The target is a DUF3303 domain-containing protein from Vibrio, and the sequence used here may be just one domain of it. The binding site spans parts of its helices, strands and loops.

Target sequence: MYLLCRNKIMDYQVWRDYFNVNTISYEEAGLMIKSLWHEASSTQSEFNVFCMFKVCDPKKAKSFLNAPELIQQQTKAGVIEKEHHFLDELPHFIRH

Starting design, a 72-residue minibinder: DSVLDIDLDAMSFRELVRVGAYADTVEEMKAYYKALKRLYKKAKADGEDPETVRQIKKLKDNWKQIVEYQSN

Modelled complex:
Amino acid sequence: MYLLCRNKIMDYQVWRDYFNVNTISYEEAGLMIKSLWHEASSTQSEFNVFCMFKVCDPKKAKSFLNAPELIQQQTKAGVIEKEHHFLDELPHFIRH
Amino acid sequence: DSVLDIDLDAMSFRELVRVGAYADTVEEMKAYYKALKRLYKKAKADGEDPETVRQIKKLKDNWKQIVEYQSN
């Protein structure tokens, strides 16, 4: 199971400082970072950041994502929009 | 050092976004939220770019929830 998060952020440097400081909190919630991207059309003053995590503990991950403390930290980091999707992998090939 | 010691009304939106990371006490969070409210009103009155006004509103509304949570 994977978690795809999109965060619309107001300032990349502010958000990056937050993300760097808080990586251990994601790990404690059973979220192992696999990829970090930004939308290619992002501007200096506005970014859509995409994070992909492997979900090692779905209950911890869901509890963490709804915690008021996380919401506060993300708001302080300039996150104005967020969404998340818990994902299962599809096969890369279809047998015929 | 403190958000309370800064002239928040002299700051641009981008500068305010950066300062928000340092609003740690309930008093600092309230002062910061009030500055966002003033910025939002000013941006609407000045006819700022609609996307910028929308982003200010979203950040302001998110900070309202933080202040309400911390005030309980």

The target offers nonpolar side chains at Met10 and Ile80, charges at Lys8, Asp11, Glu46 and Glu81, and a helical stretch from Pro68 to Ala77. The binder meets this surface mainly with helices 1 and 3. All structures and changes in binding described here are predicted, not measured. Each candidate is compared with the parent sequence, the best design up to that point, and mutations are always in the binder.

## Candidate 1: G20A

Gly20, in helix 1, only grazes target Lys76. The predicted verdict on G20A is an improved binder. Alanine rests against that lysine, so its methyl group probably fills a small gap, and it may also steady the helix. G20A is carried forward.

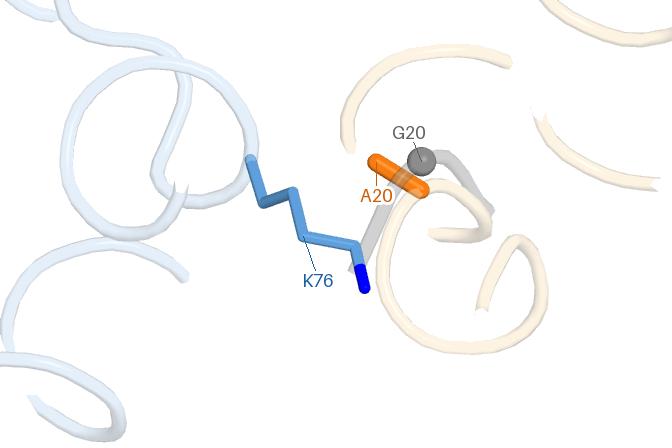
G20A beside target Lys76, with the old side chain gray, the new one orange and target residues blue. Here and below, any dashes link polar atoms that lie close in one sampled model; the text follows the consensus of the predictions, so the two can differ.

## Candidate 2: Q55Y

Gln55, in helix 3, lies against target Met10 and Ile80 and hydrogen-bonds to the Ser45 backbone. Against the parent sequence, Q55Y is predicted to bind more weakly. The variant cannot be placed reliably on the target, so contacts offer no explanation. It is dropped.

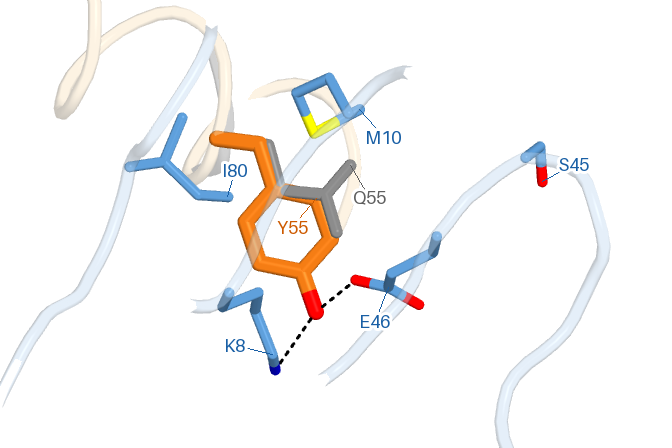
Q55Y with target Lys8, Met10, Ser45, Glu46 and Ile80.

## Candidate 3: N62K

Asn62, in helix 3, touches target Thr75 and hydrogen-bonds to the Val79 backbone. Computationally, N62K binds less favorably than the parent sequence, which stays. No dependable complex emerges, but a long lysine may be unable to reproduce the short amide's backbone bond.

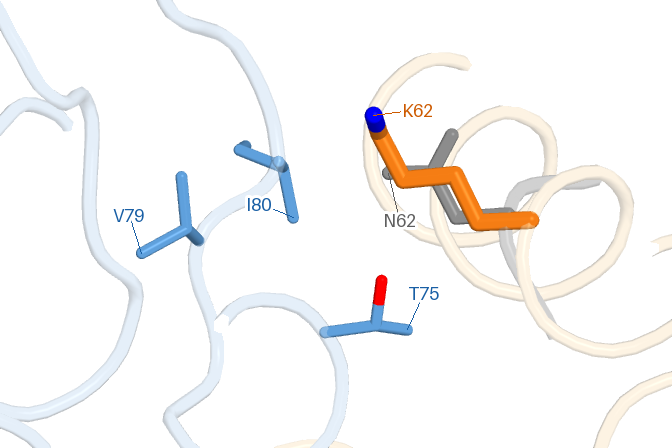
N62K with target Thr75, Val79 and Ile80.

## Candidate 4: F13V+R14E

In helix 1, Phe13 leans on target Met10, while Arg14 touches target Gln44 and bonds to its backbone. The prediction is a severely impaired binder with no settled placement, and the pair is discarded. Reduced packing or a negative charge near target Asp11 could be responsible.

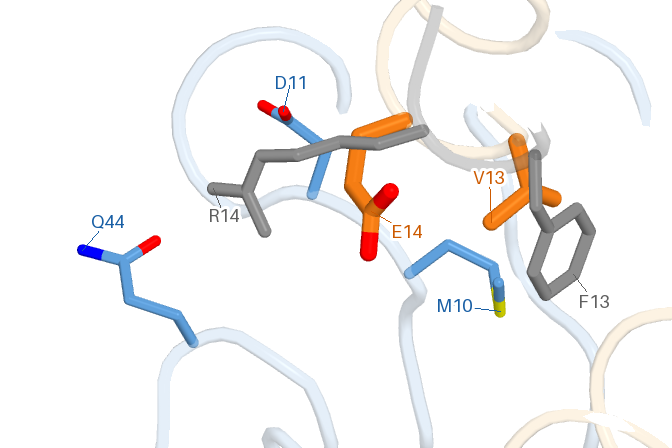
F13V+R14E with target Met10, Asp11 and Gln44.

## Candidate 5: A21F+L59Q

Ala21, in helix 1, scarcely reaches target Tyr18, and Leu59, in helix 3, sits against target Ile80. This variant is predicted to bind more tightly than the parent sequence and replaces it.

Phe21 covers target Lys76 and Ala77, while Gln59 keeps the Ile80 contact and hydrogen-bonds to the target's Thr75 backbone. Other contacts come and go. The broader nonpolar surface and the new backbone bond could each help, but their effects cannot be separated.

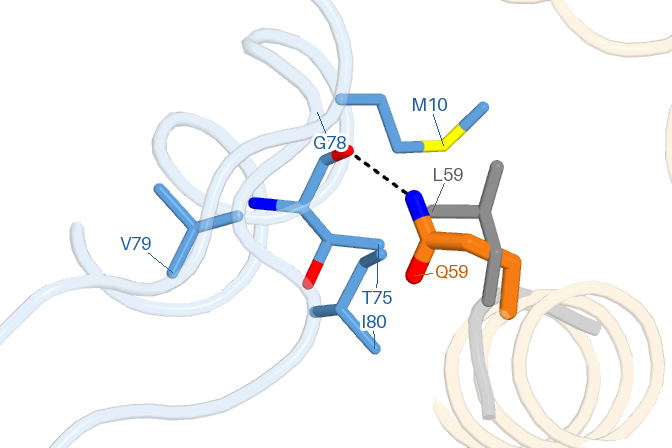
L59Q with target Met10, Thr75, Gly78, Val79 and Ile80.

## Candidate 6: V17I+Q59E

Val17, in helix 1, contacts target Met10, and Gln59 bonds to the target's Thr75 backbone. The pair is computed to bind far less favorably, without a reliable pose, and is dropped. One plausible cause is that glutamate, unlike glutamine, cannot donate a hydrogen bond to a backbone carbonyl.

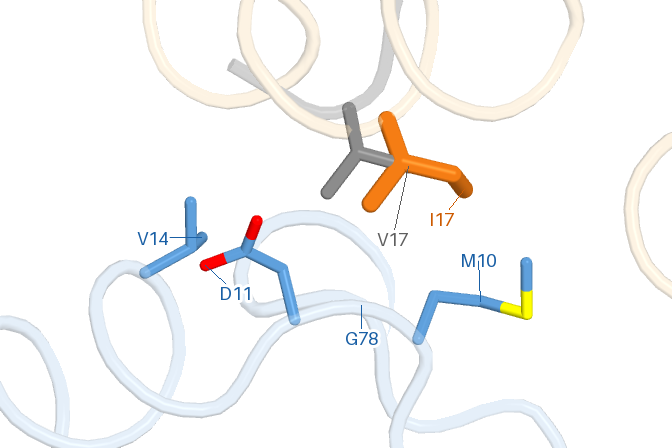
V17I with target Met10, Asp11, Val14 and Gly78.

## Candidate 7: R18S+I66F

Arg18, in helix 1, forms a salt bridge with target Asp11, and Ile66, in helix 3, nestles against target Gln72 and Thr75. The modelled verdict is a badly impaired binder, so neither mutation stays. Its placement is uncertain, though serine may be too short to reach the aspartate, and phenylalanine may crowd the target helix.

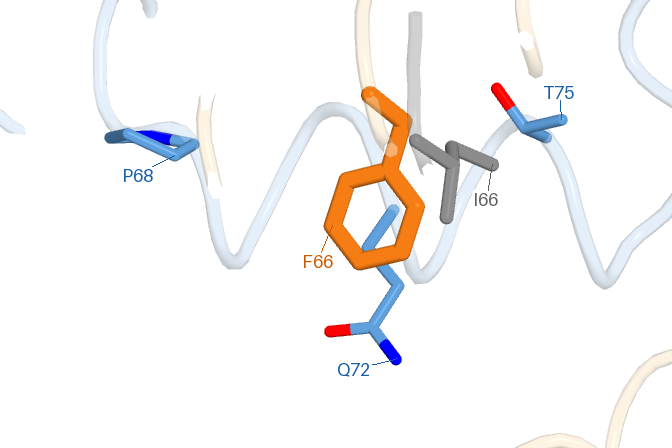
I66F with target Pro68, Gln72 and Thr75.

## Candidate 8: Q55Y

Q55Y returns in a parent sequence where Gln55 touches target Ile80. The two are predicted to bind about equally, and the parent stays. Tyr55 spreads over target Lys8, Met10 and Ile80, but binder Glu51 loses its salt bridge to Lys8, perhaps cancelling the gain. Comparison with candidate 2 suggests that a mutation's effect depends on the surrounding sequence.

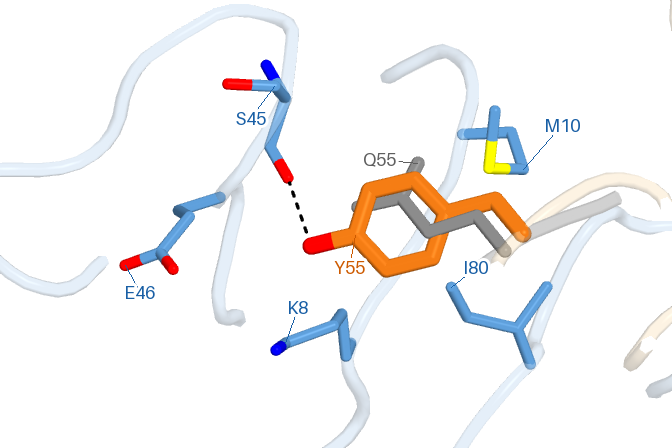
Q55Y with target Lys8, Met10, Ser45, Glu46 and Ile80.

## Candidate 9: R18P+K58E

Arg18 pairs with target Asp11, and Lys58, in helix 3, lies along target Ile80 and Glu81. Computed binding is far less favorable, with no trustworthy pose, and the pair is discarded. Proline may distort helix 1, and the new glutamate may repel target Glu81.

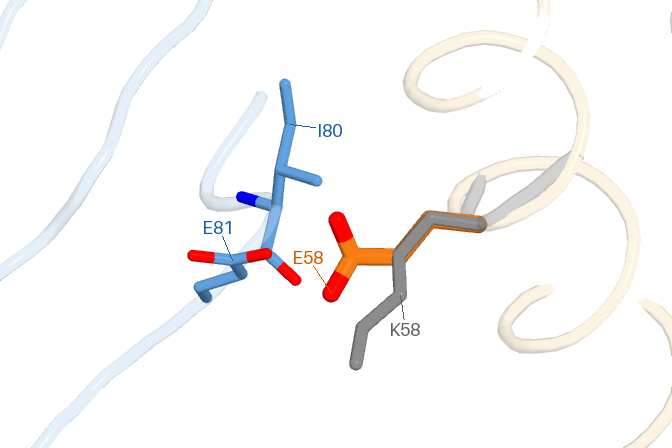
K58E laid onto the parent's pose, with target Ile80 and Glu81.

## Candidate 10: Y69I+Q70N

Near the end of helix 3, Tyr69 touches target Pro68 and hydrogen-bonds to target Glu69, while Gln70 bonds to target Gln72. The prediction is an improved binder, and both mutations are kept. Ile69 retains the proline contact, Asn70 retains the glutamine bond, and binder Gln59 now reaches target Met10. With the tyrosine's hydrogen bond gone, these contacts do not clearly explain the gain.

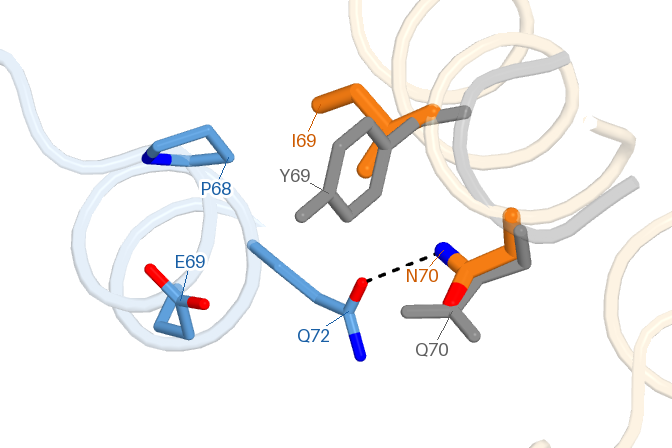
Y69I+Q70N with target Pro68, Glu69 and Gln72.

## Candidate 11: V17I+E51K+Q55N+I69Y

Val17 touches target Met10 and Val14. Glu51, in helix 3, pairs with target Lys8 but sits near the like-charged Glu46. Gln55 contacts target Ile80 and the Ser45 backbone, and Ile69 rests on target Pro68. Against the parent sequence, the variant is expected to bind more tightly, and all four mutations carry forward.

Ile17 shifts to target Gly78, and Lys51 forms a salt bridge with target Glu46. Asn55 hydrogen-bonds to target Lys8 while touching Met10 and Ile80. Tyr69 meets target Pro68 and Gln72 and regains its bond to Glu69. Turning repulsion into attraction at position 51 is an appealing explanation, but no mutation is tested alone.

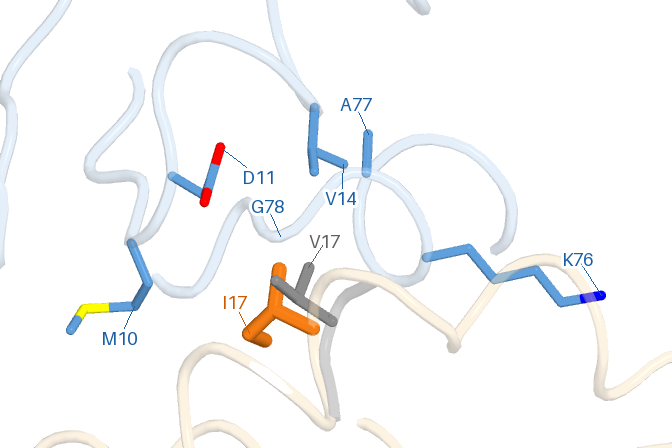
V17I with target Met10, Asp11, Val14, Lys76, Ala77 and Gly78.

## Candidate 12: A23G+Y69H

Ala23, in a loop, bonds through its backbone to target Lys76, and Tyr69 engages target Pro68, Glu69 and Gln72. Computationally, the variant binds far less favorably and is dropped.

Gly23 keeps the backbone bond, His69 touches only target Pro68, and binder Ala20 leaves target Lys76. Ile69 managed with that same proline contact, so histidine's polarity or a loop loosened by glycine may matter more than the tyrosine's lost contacts.

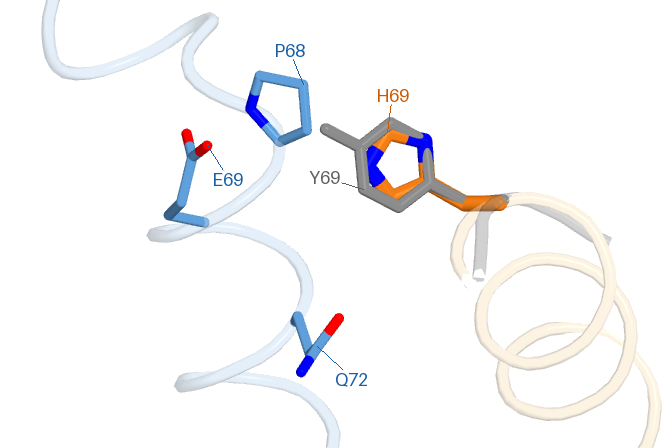
Y69H with target Pro68, Glu69 and Gln72.

## Candidate 13: R18H+K51F

Arg18 pairs with target Asp11 and touches Val14, while Lys51 pairs with target Glu46. The predicted verdict is an equivalent binder, so the parent sequence stays. His18 hydrogen-bonds to the aspartate and still meets the valine. Phe51 only brushes target Ser45 and Glu46, but binder Arg54 takes over the salt bridge, which may compensate.

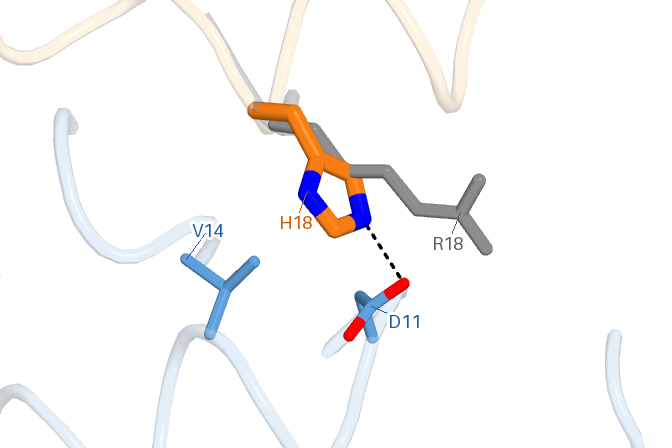
R18H with target Asp11 and Val14.

## Candidate 14: F13Y+R14Q+K51H+N70L

Phe13 rests on target Met10, Arg14 and Lys51 pair with target Asp11 and Glu46 respectively, and Asn70 bonds to target Gln72. The variant is predicted to bind much more weakly than the parent sequence and is discarded. Tyr13 keeps the methionine contact, but the other new side chains hardly reach the target. Losing these polar interactions together may account for the drop.

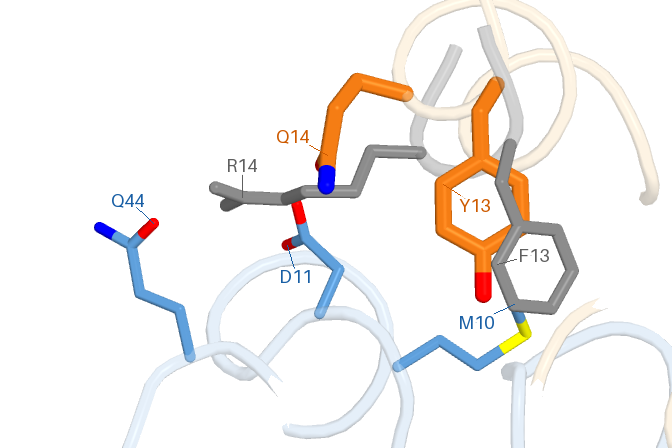
F13Y+R14Q with target Met10, Asp11 and Gln44.

## Candidate 15: A20G+K51E+Q59Y+N70E

Ala20 touches target Lys76, Lys51 pairs with target Glu46, Gln59 bonds to the target's Thr75 backbone, and Asn70 to target Gln72. Computed binding is less favorable, and the parent sequence stays.

Tyr59 and Glu70 preserve the hydrogen bonds, and the tyrosine adds packing on target Thr75 and Gly78 through Ile80. However, Gly20 barely reaches the lysine, and Glu51 again faces a like charge. These reversions may outweigh any benefit from the packing.

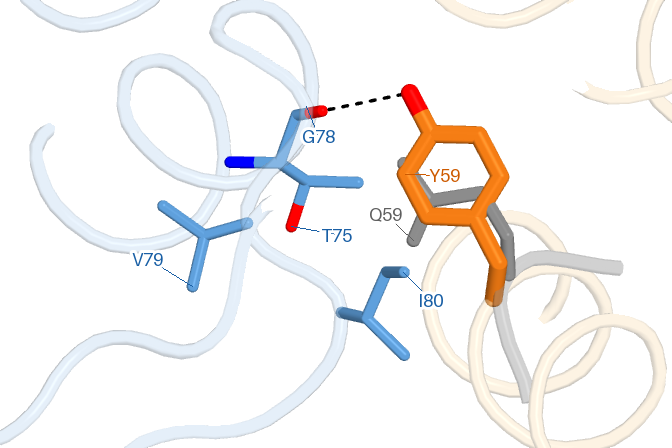
Q59Y with target Thr75, Gly78, Val79 and Ile80.

## Candidate 16: A20G+F21S+W63F+N70Q

Ala20, Phe21 and helix 3's Trp63 all press on target Lys76. Phe21 also meets target Tyr18 and Ala77, Trp63 meets target Thr75, and Asn70 bonds to target Gln72. The prediction is a greatly impaired binder, which is dropped.

Phe63 keeps tryptophan's partners, but Ser21 offers only a backbone bond to the lysine, and Gly20 and Gln70 make glancing contact. Thinner nonpolar cover around target Lys76 is a likely contributor.

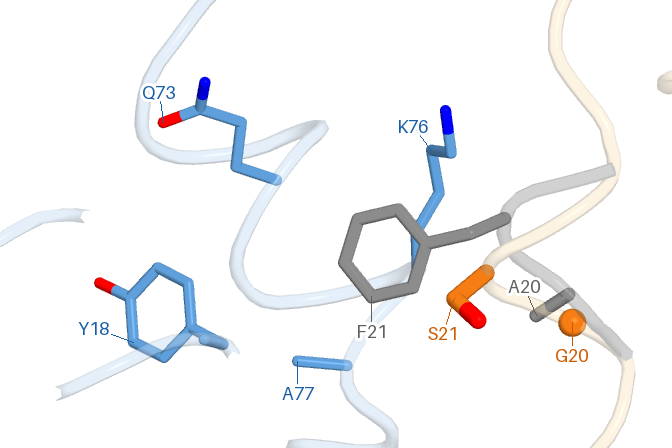
A20G+F21S with target Tyr18, Gln73, Lys76 and Ala77.

## Candidate 17: Q59W

Gln59 hydrogen-bonds to the target's Thr75 backbone. Against the parent sequence, Q59W is predicted to bind much more weakly and is not kept. Trp59 preserves that bond and adds contact with target Met10 and Ile80. Yet binder Ile17, Arg18 and Asn62 lose their respective links to target Gly78, Asp11 and the Ile80 backbone, suggesting that the bulky ring displaces its neighbors.

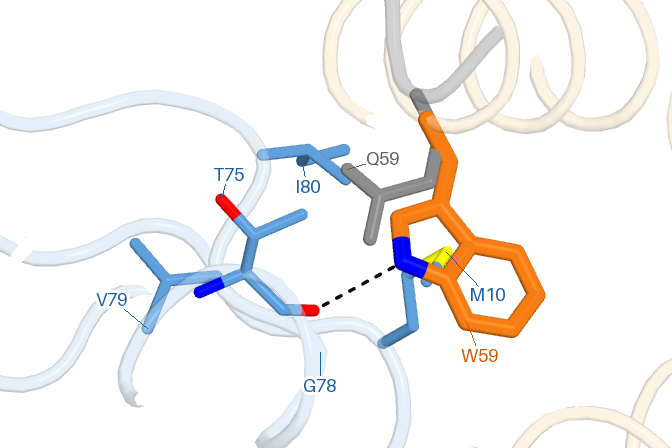
Q59W with target Met10, Thr75, Gly78, Val79 and Ile80.

## Candidate 18: M29E+N55R

Met29, in helix 2, skims target Lys76, while Asn55 bonds to target Lys8 and touches Met10 and Ile80. Computationally, the pair binds far less favorably and is discarded. No reliable complex is available, but arginine may repel target Lys8, or glutamate may disturb the binder's own packing.

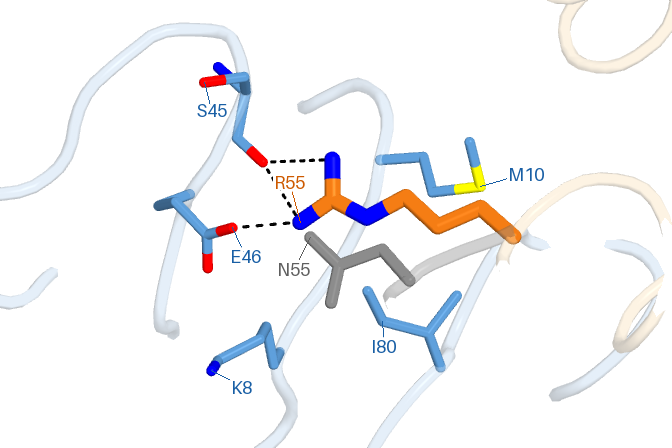
N55R with target Lys8, Met10, Ser45, Glu46 and Ile80.

## Candidate 19: R14S+D24Q

Arg14 forms a salt bridge with target Asp11, as does the loop residue Asp24 with target Lys76. The modelled verdict is an equivalent binder, and the parent sequence stays. Ser14 has no lasting contact, Gln24 only grazes the lysine, and binder Ile17 picks up target Met10. The bridges may be dispensable because other binder residues engage both partners.

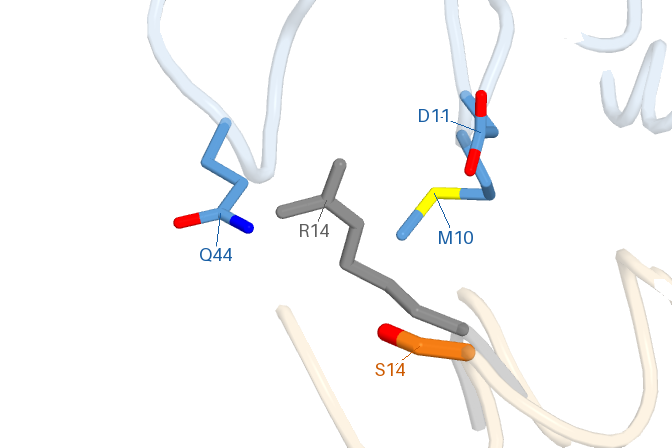
R14S with target Met10, Asp11 and Gln44.

## The final design and what the target favors

Candidate 11 is the best design overall and is predicted to bind far better than the start. It carries V17I+G20A+A21F+E51K+Q55N+L59Q+Q70N, with position 69 back at tyrosine.

Final sequence: DSVLDIDLDAMSFRELIRVAFYADTVEEMKAYYKALKRLYKKAKADGEDPKTVRNIKKQKDNWKQIVEYNSN

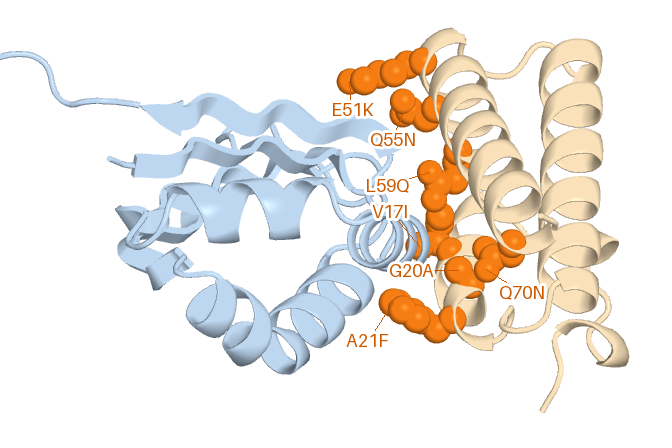
The final complex, with the target pale blue, the binder pale orange and side chains that differ from the start as orange spheres.

The predictions favor nonpolar cover along the target helix, with binder Ala20, Phe21 and Trp63 around target Lys76, and binder Ile66 and Tyr69 continuing toward target Pro68. Binder Phe13 and Ile17 add packing on target Met10 and Gly78. Neutral amides suit helix 3: Asn55 and Asn70 bond to target Lys8 and Gln72, while Gln59 and Asn62 bond to the target's backbone.

The target's acidic residues appear to prefer positive or hydrogen-bonding partners: arginine or histidine at binder position 18 for Asp11, lysine at 58 for Glu81, and a positive side chain at 51 or 54 for Glu46. The salt bridges from binder positions 14 and 24 look optional.

The predictions disfavor glycine at binder position 20, tryptophan at 59 and lysine at 62. Less certainly, because those mutations come in groups, they also argue against glutamate at 14, 51, 58 or 59, arginine at 55, proline in helix 1 and a small side chain at 21.